A phenylalanine on one of the target's helices offers a binder a flat, nonpolar ring, set beside an arginine and near a loop bearing histidine, alanine and lysine. The target is an NADPH-dependent FMN reductase-like domain-containing protein.

Target sequence: MKKIIAFGASSSKNSINKQLAIYAAGKFDNASVEVLDLNDYEMPIFSTDKETESGIPQLAQDFYTKLGTADLLVISFAEHNGAYSTAFKNIFDWTSRIHAKTFQEKQTLIMATSPGPRGGSSVLETAKNRFPFQGAVVKGSFSLPSFNENFDEKEGITNEDLNNELLQIIESITL

Starting binder, a 73-residue minibinder: SPDDPDELPQETMWEFFGILDMPEEYAITGDEALREETRREAEALIAKLKAEYPGSKEGQPVRAFLAKWLAAN

Computed backbone of the complex, before any changes:
């Protein structure tokens, strides 16, 4: 049985990106899903002097190890001011000090959603451009615009065209 | 591994990641000296990659990305 590690790249308690990541991960057949929550990985804001003085936080090492257990990573990015959330940027900065190939050559599905019509498209494009340099084998990307209108907690993606788009991407990924 | 022509040293990749972060910092601070220094670092990294890793599978995409980045920043 293949293993999926899924998370929302956000520290929000009721993260819409966590919800989307869980939904997408659950659409894969013959896979177990482990969901991570970045609120379990809070650590000091990265700086090289902190690394020198105190070393890499254990939580960053735990996160790196967890990523390494996956056959597929499913990540949905919150967009804060056009960029990654602070929580994700920080854990990435720390984890990249362990290995620049942070995502350990894992197959990766990247996504983003927001309440607005752009659906996190700017942060998703950033991830699409950077992740291949960071050890991710990006197998697909998906933006869900207008989360509150297009996603229901019980039904998932309620817009048929958007849902079919995601399902086609998922079907194209061989675990 | 520095012995693998297809991969770049980790320190080189960390330098690359730092260059990519500069546009957000410049947008917040307006620090023109930081922008110019980072542009010089990008140019120096391209030159280093051409000299030391000319055929590297990882180095070629990094050089191409930096060239495009310099045109936009």

All structures here are computed, and every effect on binding is a prediction rather than a measurement.

Binder helix 1 runs from the target's H99 and A100 toward R130, while helix 3 faces F133. Mutations are always in the binder, and each mutant is compared with the reference, the best design up to that point.

## Mutant 1: F16->Y and E58->S

With F16->Y and E58->S, predicted affinity falls far below the reference's. F16, on helix 1, rests against target F133, and E58, on helix 3, forms a salt bridge with target K101. The mutant has no reliable docked structure. Adding a hydroxyl at a nonpolar contact and removing a charge pair could each hurt, but their effects cannot be separated.

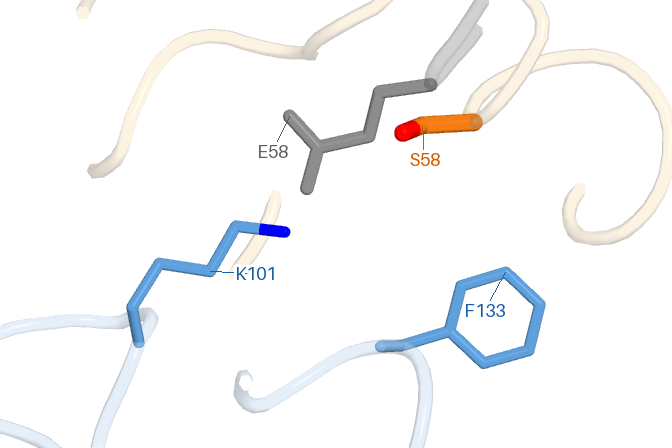
E58->S near target K101 and F133, with the old side chain gray, the new one orange and target residues blue. The close-ups each come from a single predicted structure, whose polar contacts are dashed; the text goes by what most predictions agree on, which may be fewer bonds.

## Mutant 2: Q10->N

The computed verdict on Q10->N is much worse binding. Q10, on helix 1, lies against target H99 and hydrogen-bonds to it and to the A100 backbone. Asparagine keeps the amide on a shorter arm, but the model cannot place this mutant with confidence, so the cause is unclear.

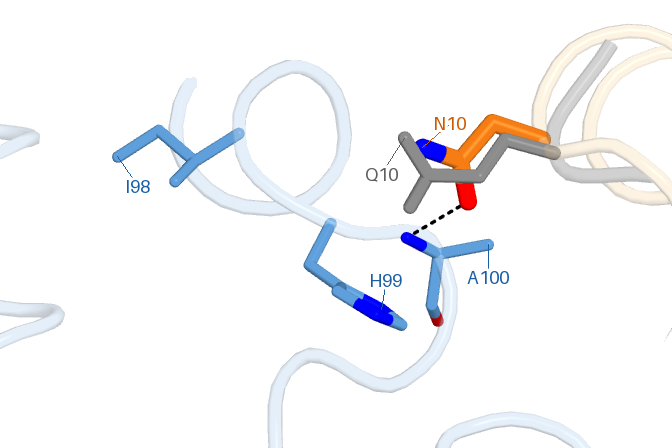
Q10->N beside target I98, H99 and A100.

## Mutant 3: F65->I

F65->I makes predicted binding far weaker. F65, on helix 3, touches target N129 and F133, and no dependable complex emerges without it. Isoleucine is also hydrophobic, so the ring's reach and flat face probably matter.

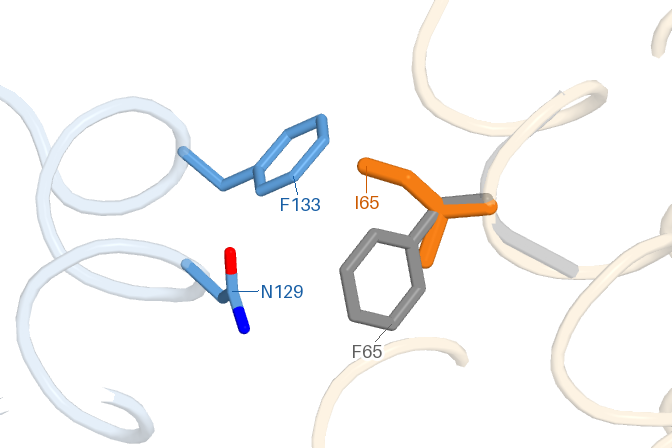
F65->I near target N129 and F133, with the mutant overlaid on the earlier pose.

## Mutant 4: P61->A

P61->A appears to help binding in the model. Either residue touches target F133 from helix 3, but with alanine the binder's M13 and F17 reach that ring too. A small, helix-friendly residue may let both helices close around it. This mutant becomes the reference.

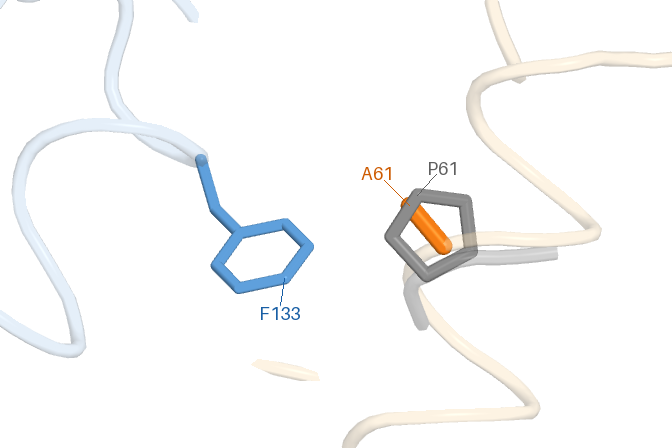
P61->A against target F133.

## Mutant 5: F17->W

The binder bearing F17->W is predicted to fall far short of the reference. F17, on helix 1, fits among target A100, F133 and Q134. Tryptophan keeps A100 and Q134 but trades F133 for F92 and S96. The larger ring probably cannot occupy the same niche, and its new contacts do not compensate.

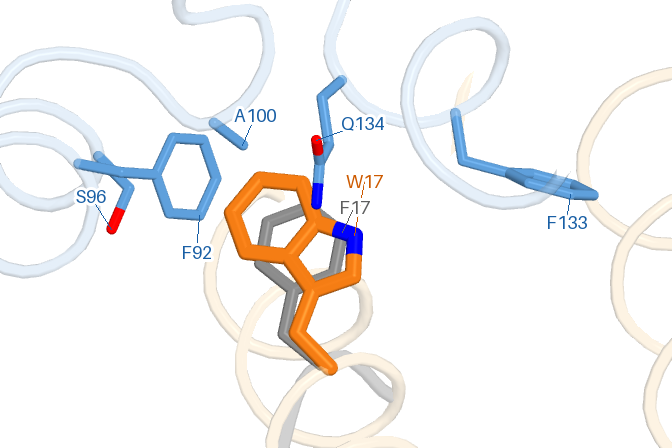
F17->W among target F92, S96, A100, F133 and Q134.

## Mutant 6: L20->P

Modelled affinity with L20->P trails the reference badly. L20 leans on target R130 and hydrogen-bonds to it through the backbone. The proline mutant has no trustworthy pose. Proline lacks both leucine's reach and a backbone NH, and may distort helix 1.

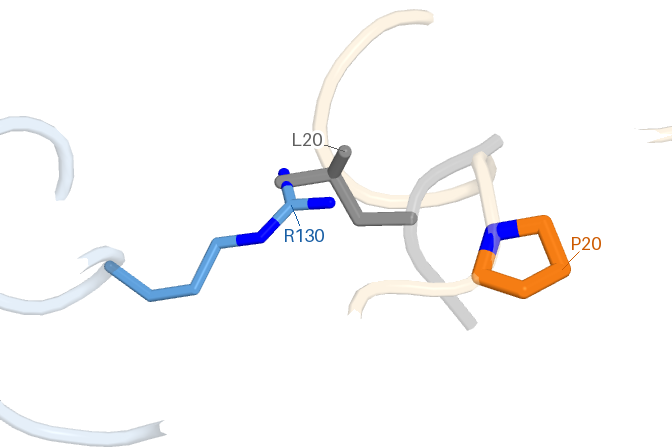
L20->P beside target R130.

## Mutant 7: Q10->N and E32->D

For Q10->N with E32->D, the verdict is improved predicted binding. N10 keeps the hydrogen bonds to target H99 and the A100 backbone and still touches A100, though it no longer lies against H99. Position 32, on helix 2, has no lasting target contact either way.

Q10->N fared very differently in mutant 2, which had P61 and E32, so its effect seems to depend on the rest of the binder. Both mutations enter the reference, with the credit unassigned.

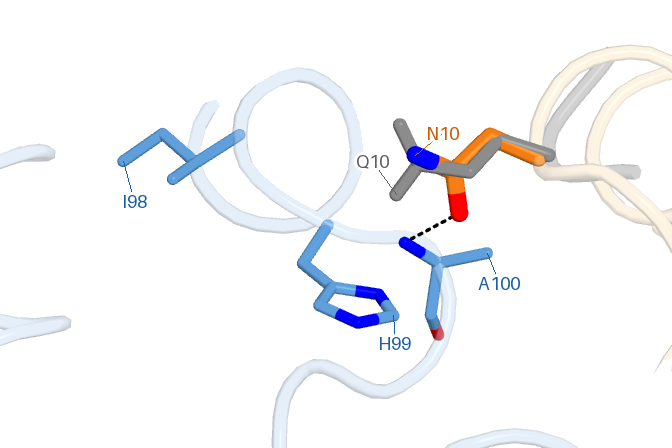
Q10->N next to target I98, H99 and A100.

## Mutant 8: M13->D and A61->W

Together, M13->D and A61->W make computed binding much weaker. M13, on helix 1, touches target A100 and F133, and A61 also meets F133. No convincing docking results. A charge on a nonpolar patch and a bulky ring in a tight space are both plausible causes.

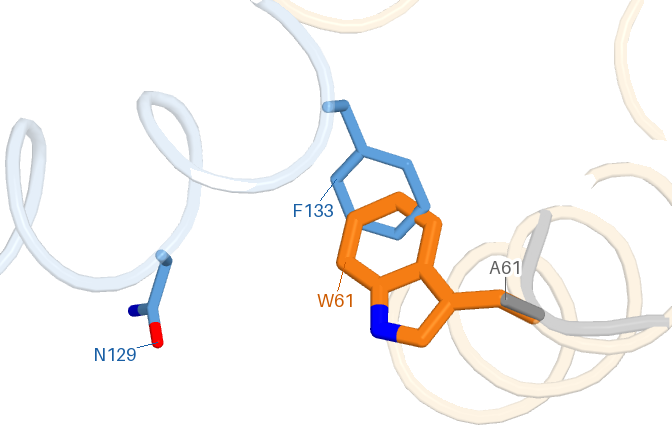
A61->W near target N129 and F133, with the mutant superimposed on the earlier pose.

## Mutant 9: E43->R

E43->R looks neutral for predicted binding. Neither side chain holds a contact with the target from this spot on helix 2, which likely explains why a charge reversal is tolerated. The reference keeps E43.

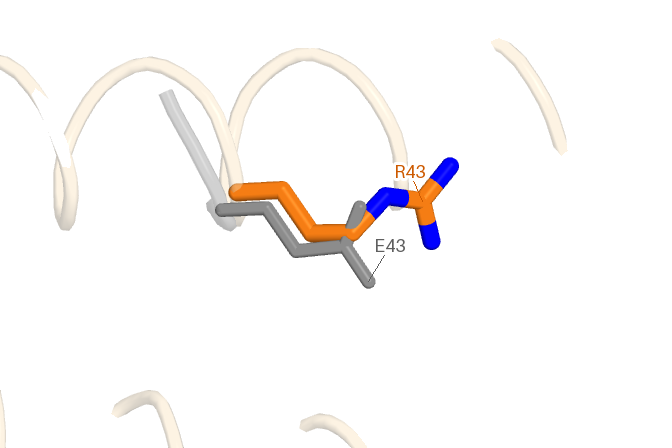
E43->R, with no target residue close enough to show.

## Mutant 10: L20->A

The binder with L20->A underperforms the reference in the prediction. Alanine still touches target R130, but the backbone hydrogen bond disappears, and binder F65 exchanges its N129 contact for R130. A methyl group probably covers too little of the arginine's aliphatic stem.

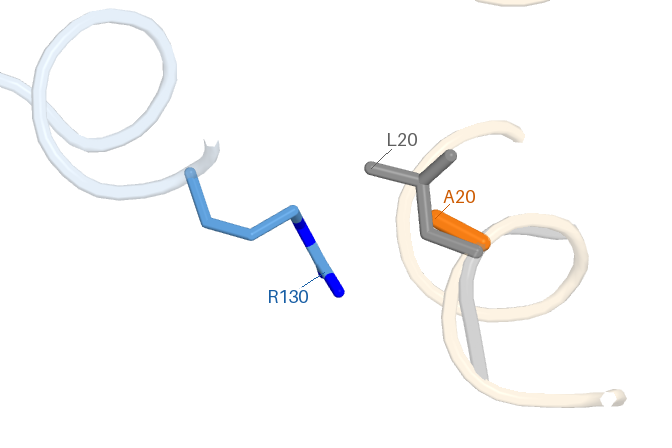
L20->A beside target R130.

## Mutant 11: F65->N

Expected affinity with F65->N lies far below the reference's. A small polar amide replaces the ring that meets target N129 and F133, and the binder's placement becomes uncertain. As with isoleucine, losing the broad aromatic face is the likely cost.

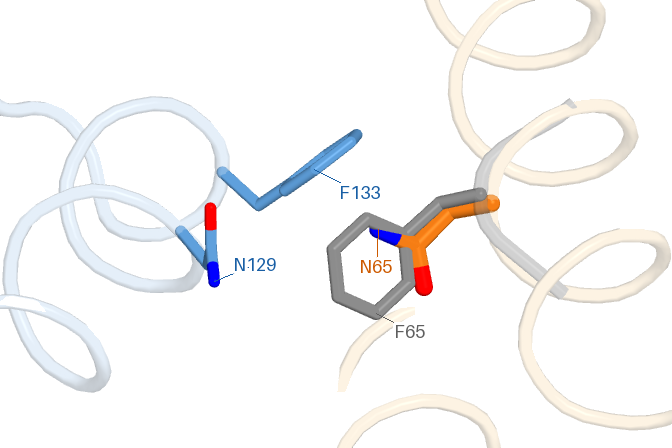
F65->N near target N129 and F133.

## Mutant 12: N10->Q

The modelled verdict on N10->Q is worse binding. Glutamine makes the same hydrogen bonds to target H99 and the A100 backbone and even adds packing against H99, so the contacts do not explain the drop. This single reversal does show that asparagine is favored when A61 and D32 are present.

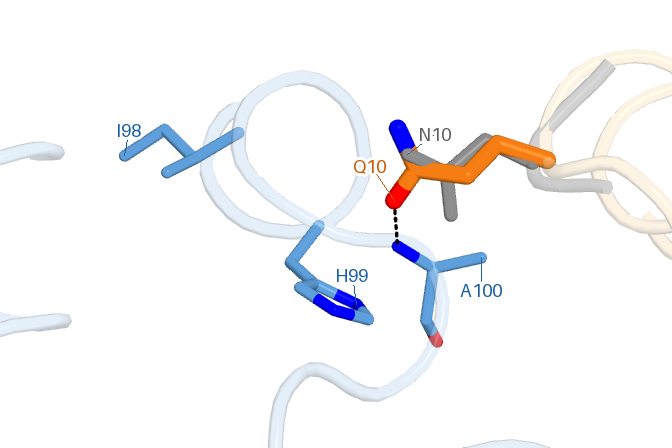
N10->Q beside target I98, H99 and A100.

## Mutant 13: M13->S and L20->Y

M13->S with L20->Y makes predicted binding far weaker. S13 gives up methionine's contacts with target A100 and F133 for a hydrogen bond to K101. Y20 touches R130 and F133 but loses the backbone hydrogen bond.

Elsewhere, binder W14 gains A100 and F17 gains R130, while N10 stops packing against A100. Binder D21 loses its salt bridge to K89, along with its unfavorable closeness to D93. Helix 1 seems to shift, and either mutation could be responsible.

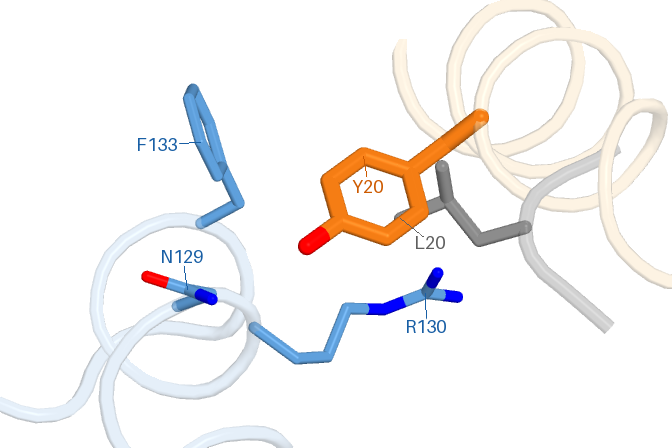
L20->Y near target N129, R130 and F133.

## Mutant 14: W14->L

W14->L appears to hurt computed binding. W14, on helix 1, lies along target R97 and hydrogen-bonds to the S96 backbone. Leucine touches S96 and A100 instead. It has neither the indole NH nor a flat face suited to arginine, which probably accounts for the loss.

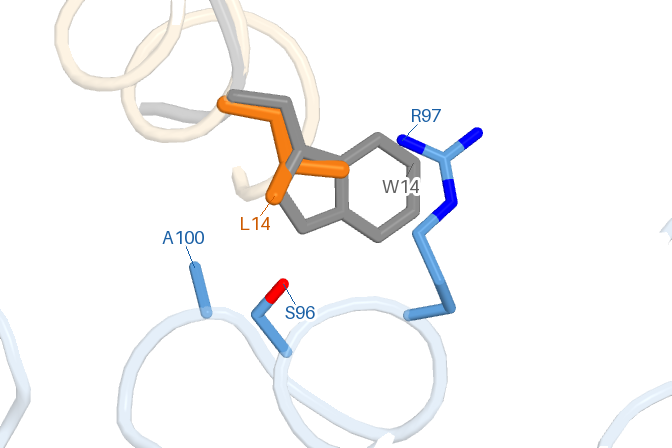
W14->L among target S96, R97 and A100.

## Mutant 15: F65->I

Made in the current reference, F65->I is predicted to perform far worse. The ring against target N129 and F133 is gone, and again no credible pose is found. The preference for phenylalanine persists through the changes at positions 10, 32 and 61.

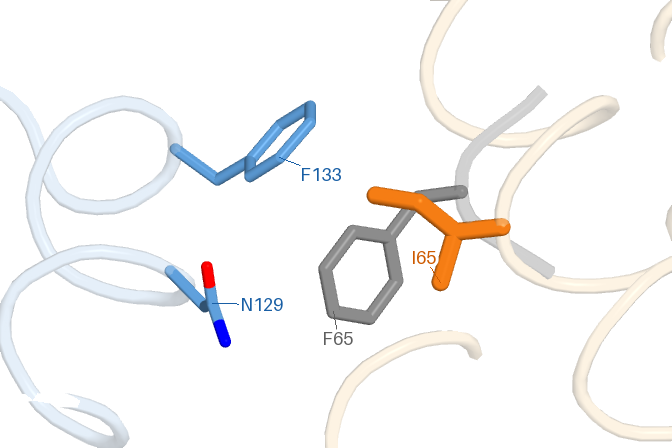
F65->I beside target N129 and F133.

## Mutant 16: N10->Q and A61->P

Predicted affinity with N10->Q and A61->P trails the reference. Q10 keeps both hydrogen-bond partners but lies against target H99 in place of A100, and P61 still touches F133. The contacts change little, though the result agrees with mutants 4 and 12, which test each position separately.

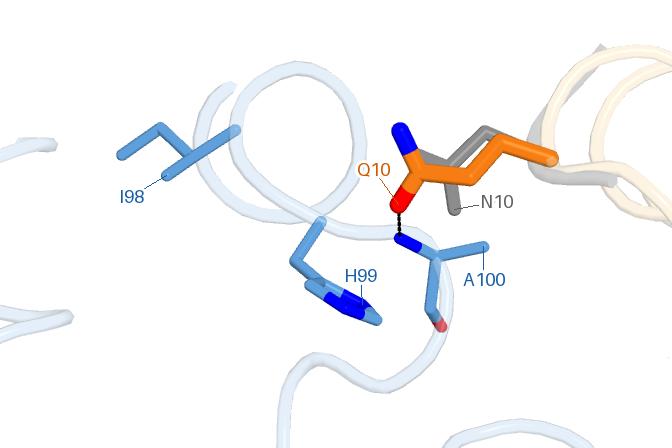
N10->Q next to target I98, H99 and A100.

## Mutant 17: P23->I

For P23->I, the computed verdict is greatly improved binding. Neither residue makes a sustained target contact, so the effect appears indirect: removing proline may let helix 1 continue more regularly. Binder E24 now touches target T126 and forms a salt bridge with R130, F17 gains S96, and binder E7 no longer sits near the like-charged target E105.

The hydrogen bonds from N10 to H99 and from the L20 backbone to R130 are lost, so neither seems essential. This mutant becomes the reference.

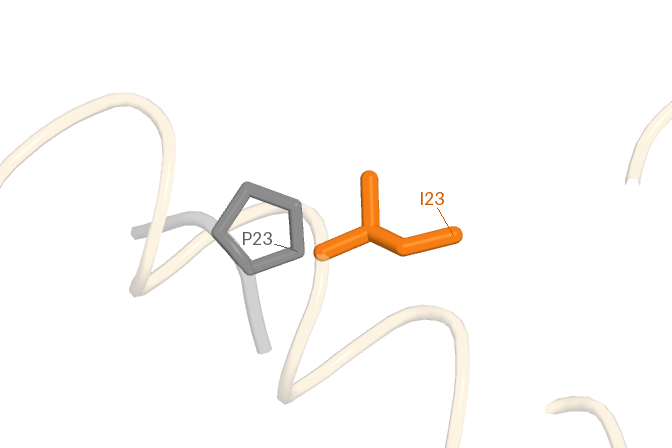
P23->I, with the old binder overlaid on the new pose and no target residue close enough to show.

## Mutant 18: E58->Q

E58->Q leaves predicted binding about the same. The neutral amide loses the salt bridge to target K101 and only grazes F133. Binder E7 pairs with K101 instead, which may offset the loss. The reference keeps E58.

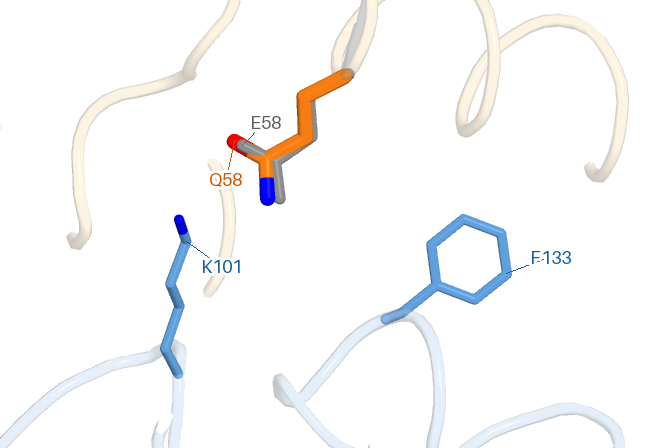
E58->Q near target K101 and F133.

## What this target wants

The best design is mutant 17, which carries Q10->N, P23->I, E32->D and P61->A. Its interface is modelled with confidence, and its predicted binding is far better than the starting binder's.

Final sequence: SPDDPDELPNETMWEFFGILDMIEEYAITGDDALREETRREAEALIAKLKAEYPGSKEGQAVRAFLAKWLAAN

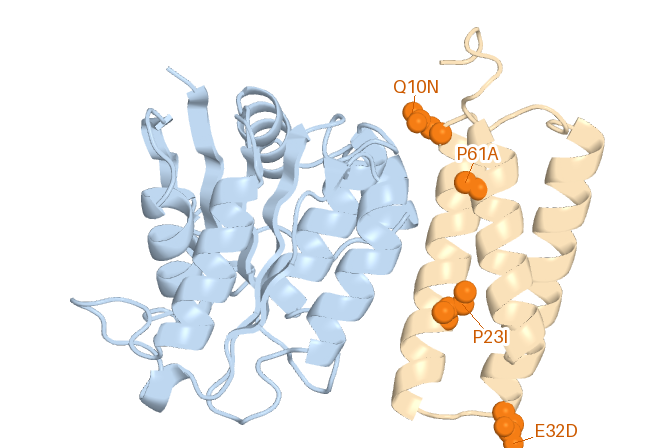
The final complex, with the target pale blue, the binder pale orange and side chains that differ from the start as orange spheres.

The predictions favor a nonpolar cluster around target F133, made by binder F16, V62 and F65, with a small alanine nearby at 61. Along helix 1, they favor phenylalanine at 17 against target S96, A100 and Q134, tryptophan at 14 for R97 and the S96 backbone, and leucine at 20 against R130. Binder M13 covers A100, though it is never mutated alone. Asparagine at 10 bonds to the A100 backbone and is preferred only in the later background.

Acidic residues complete the interface: binder D21 pairs with target K89 and R130, E24 with R130, and E58 with K101, although glutamine serves about as well at 58.

The predictions argue against isoleucine or asparagine at 65, tryptophan at 17, leucine at 14, alanine at 20, and proline at 20, 23 or 61. Position 23 shows that a residue with no target contact of its own can matter greatly, probably by positioning the neighbors that do make contact.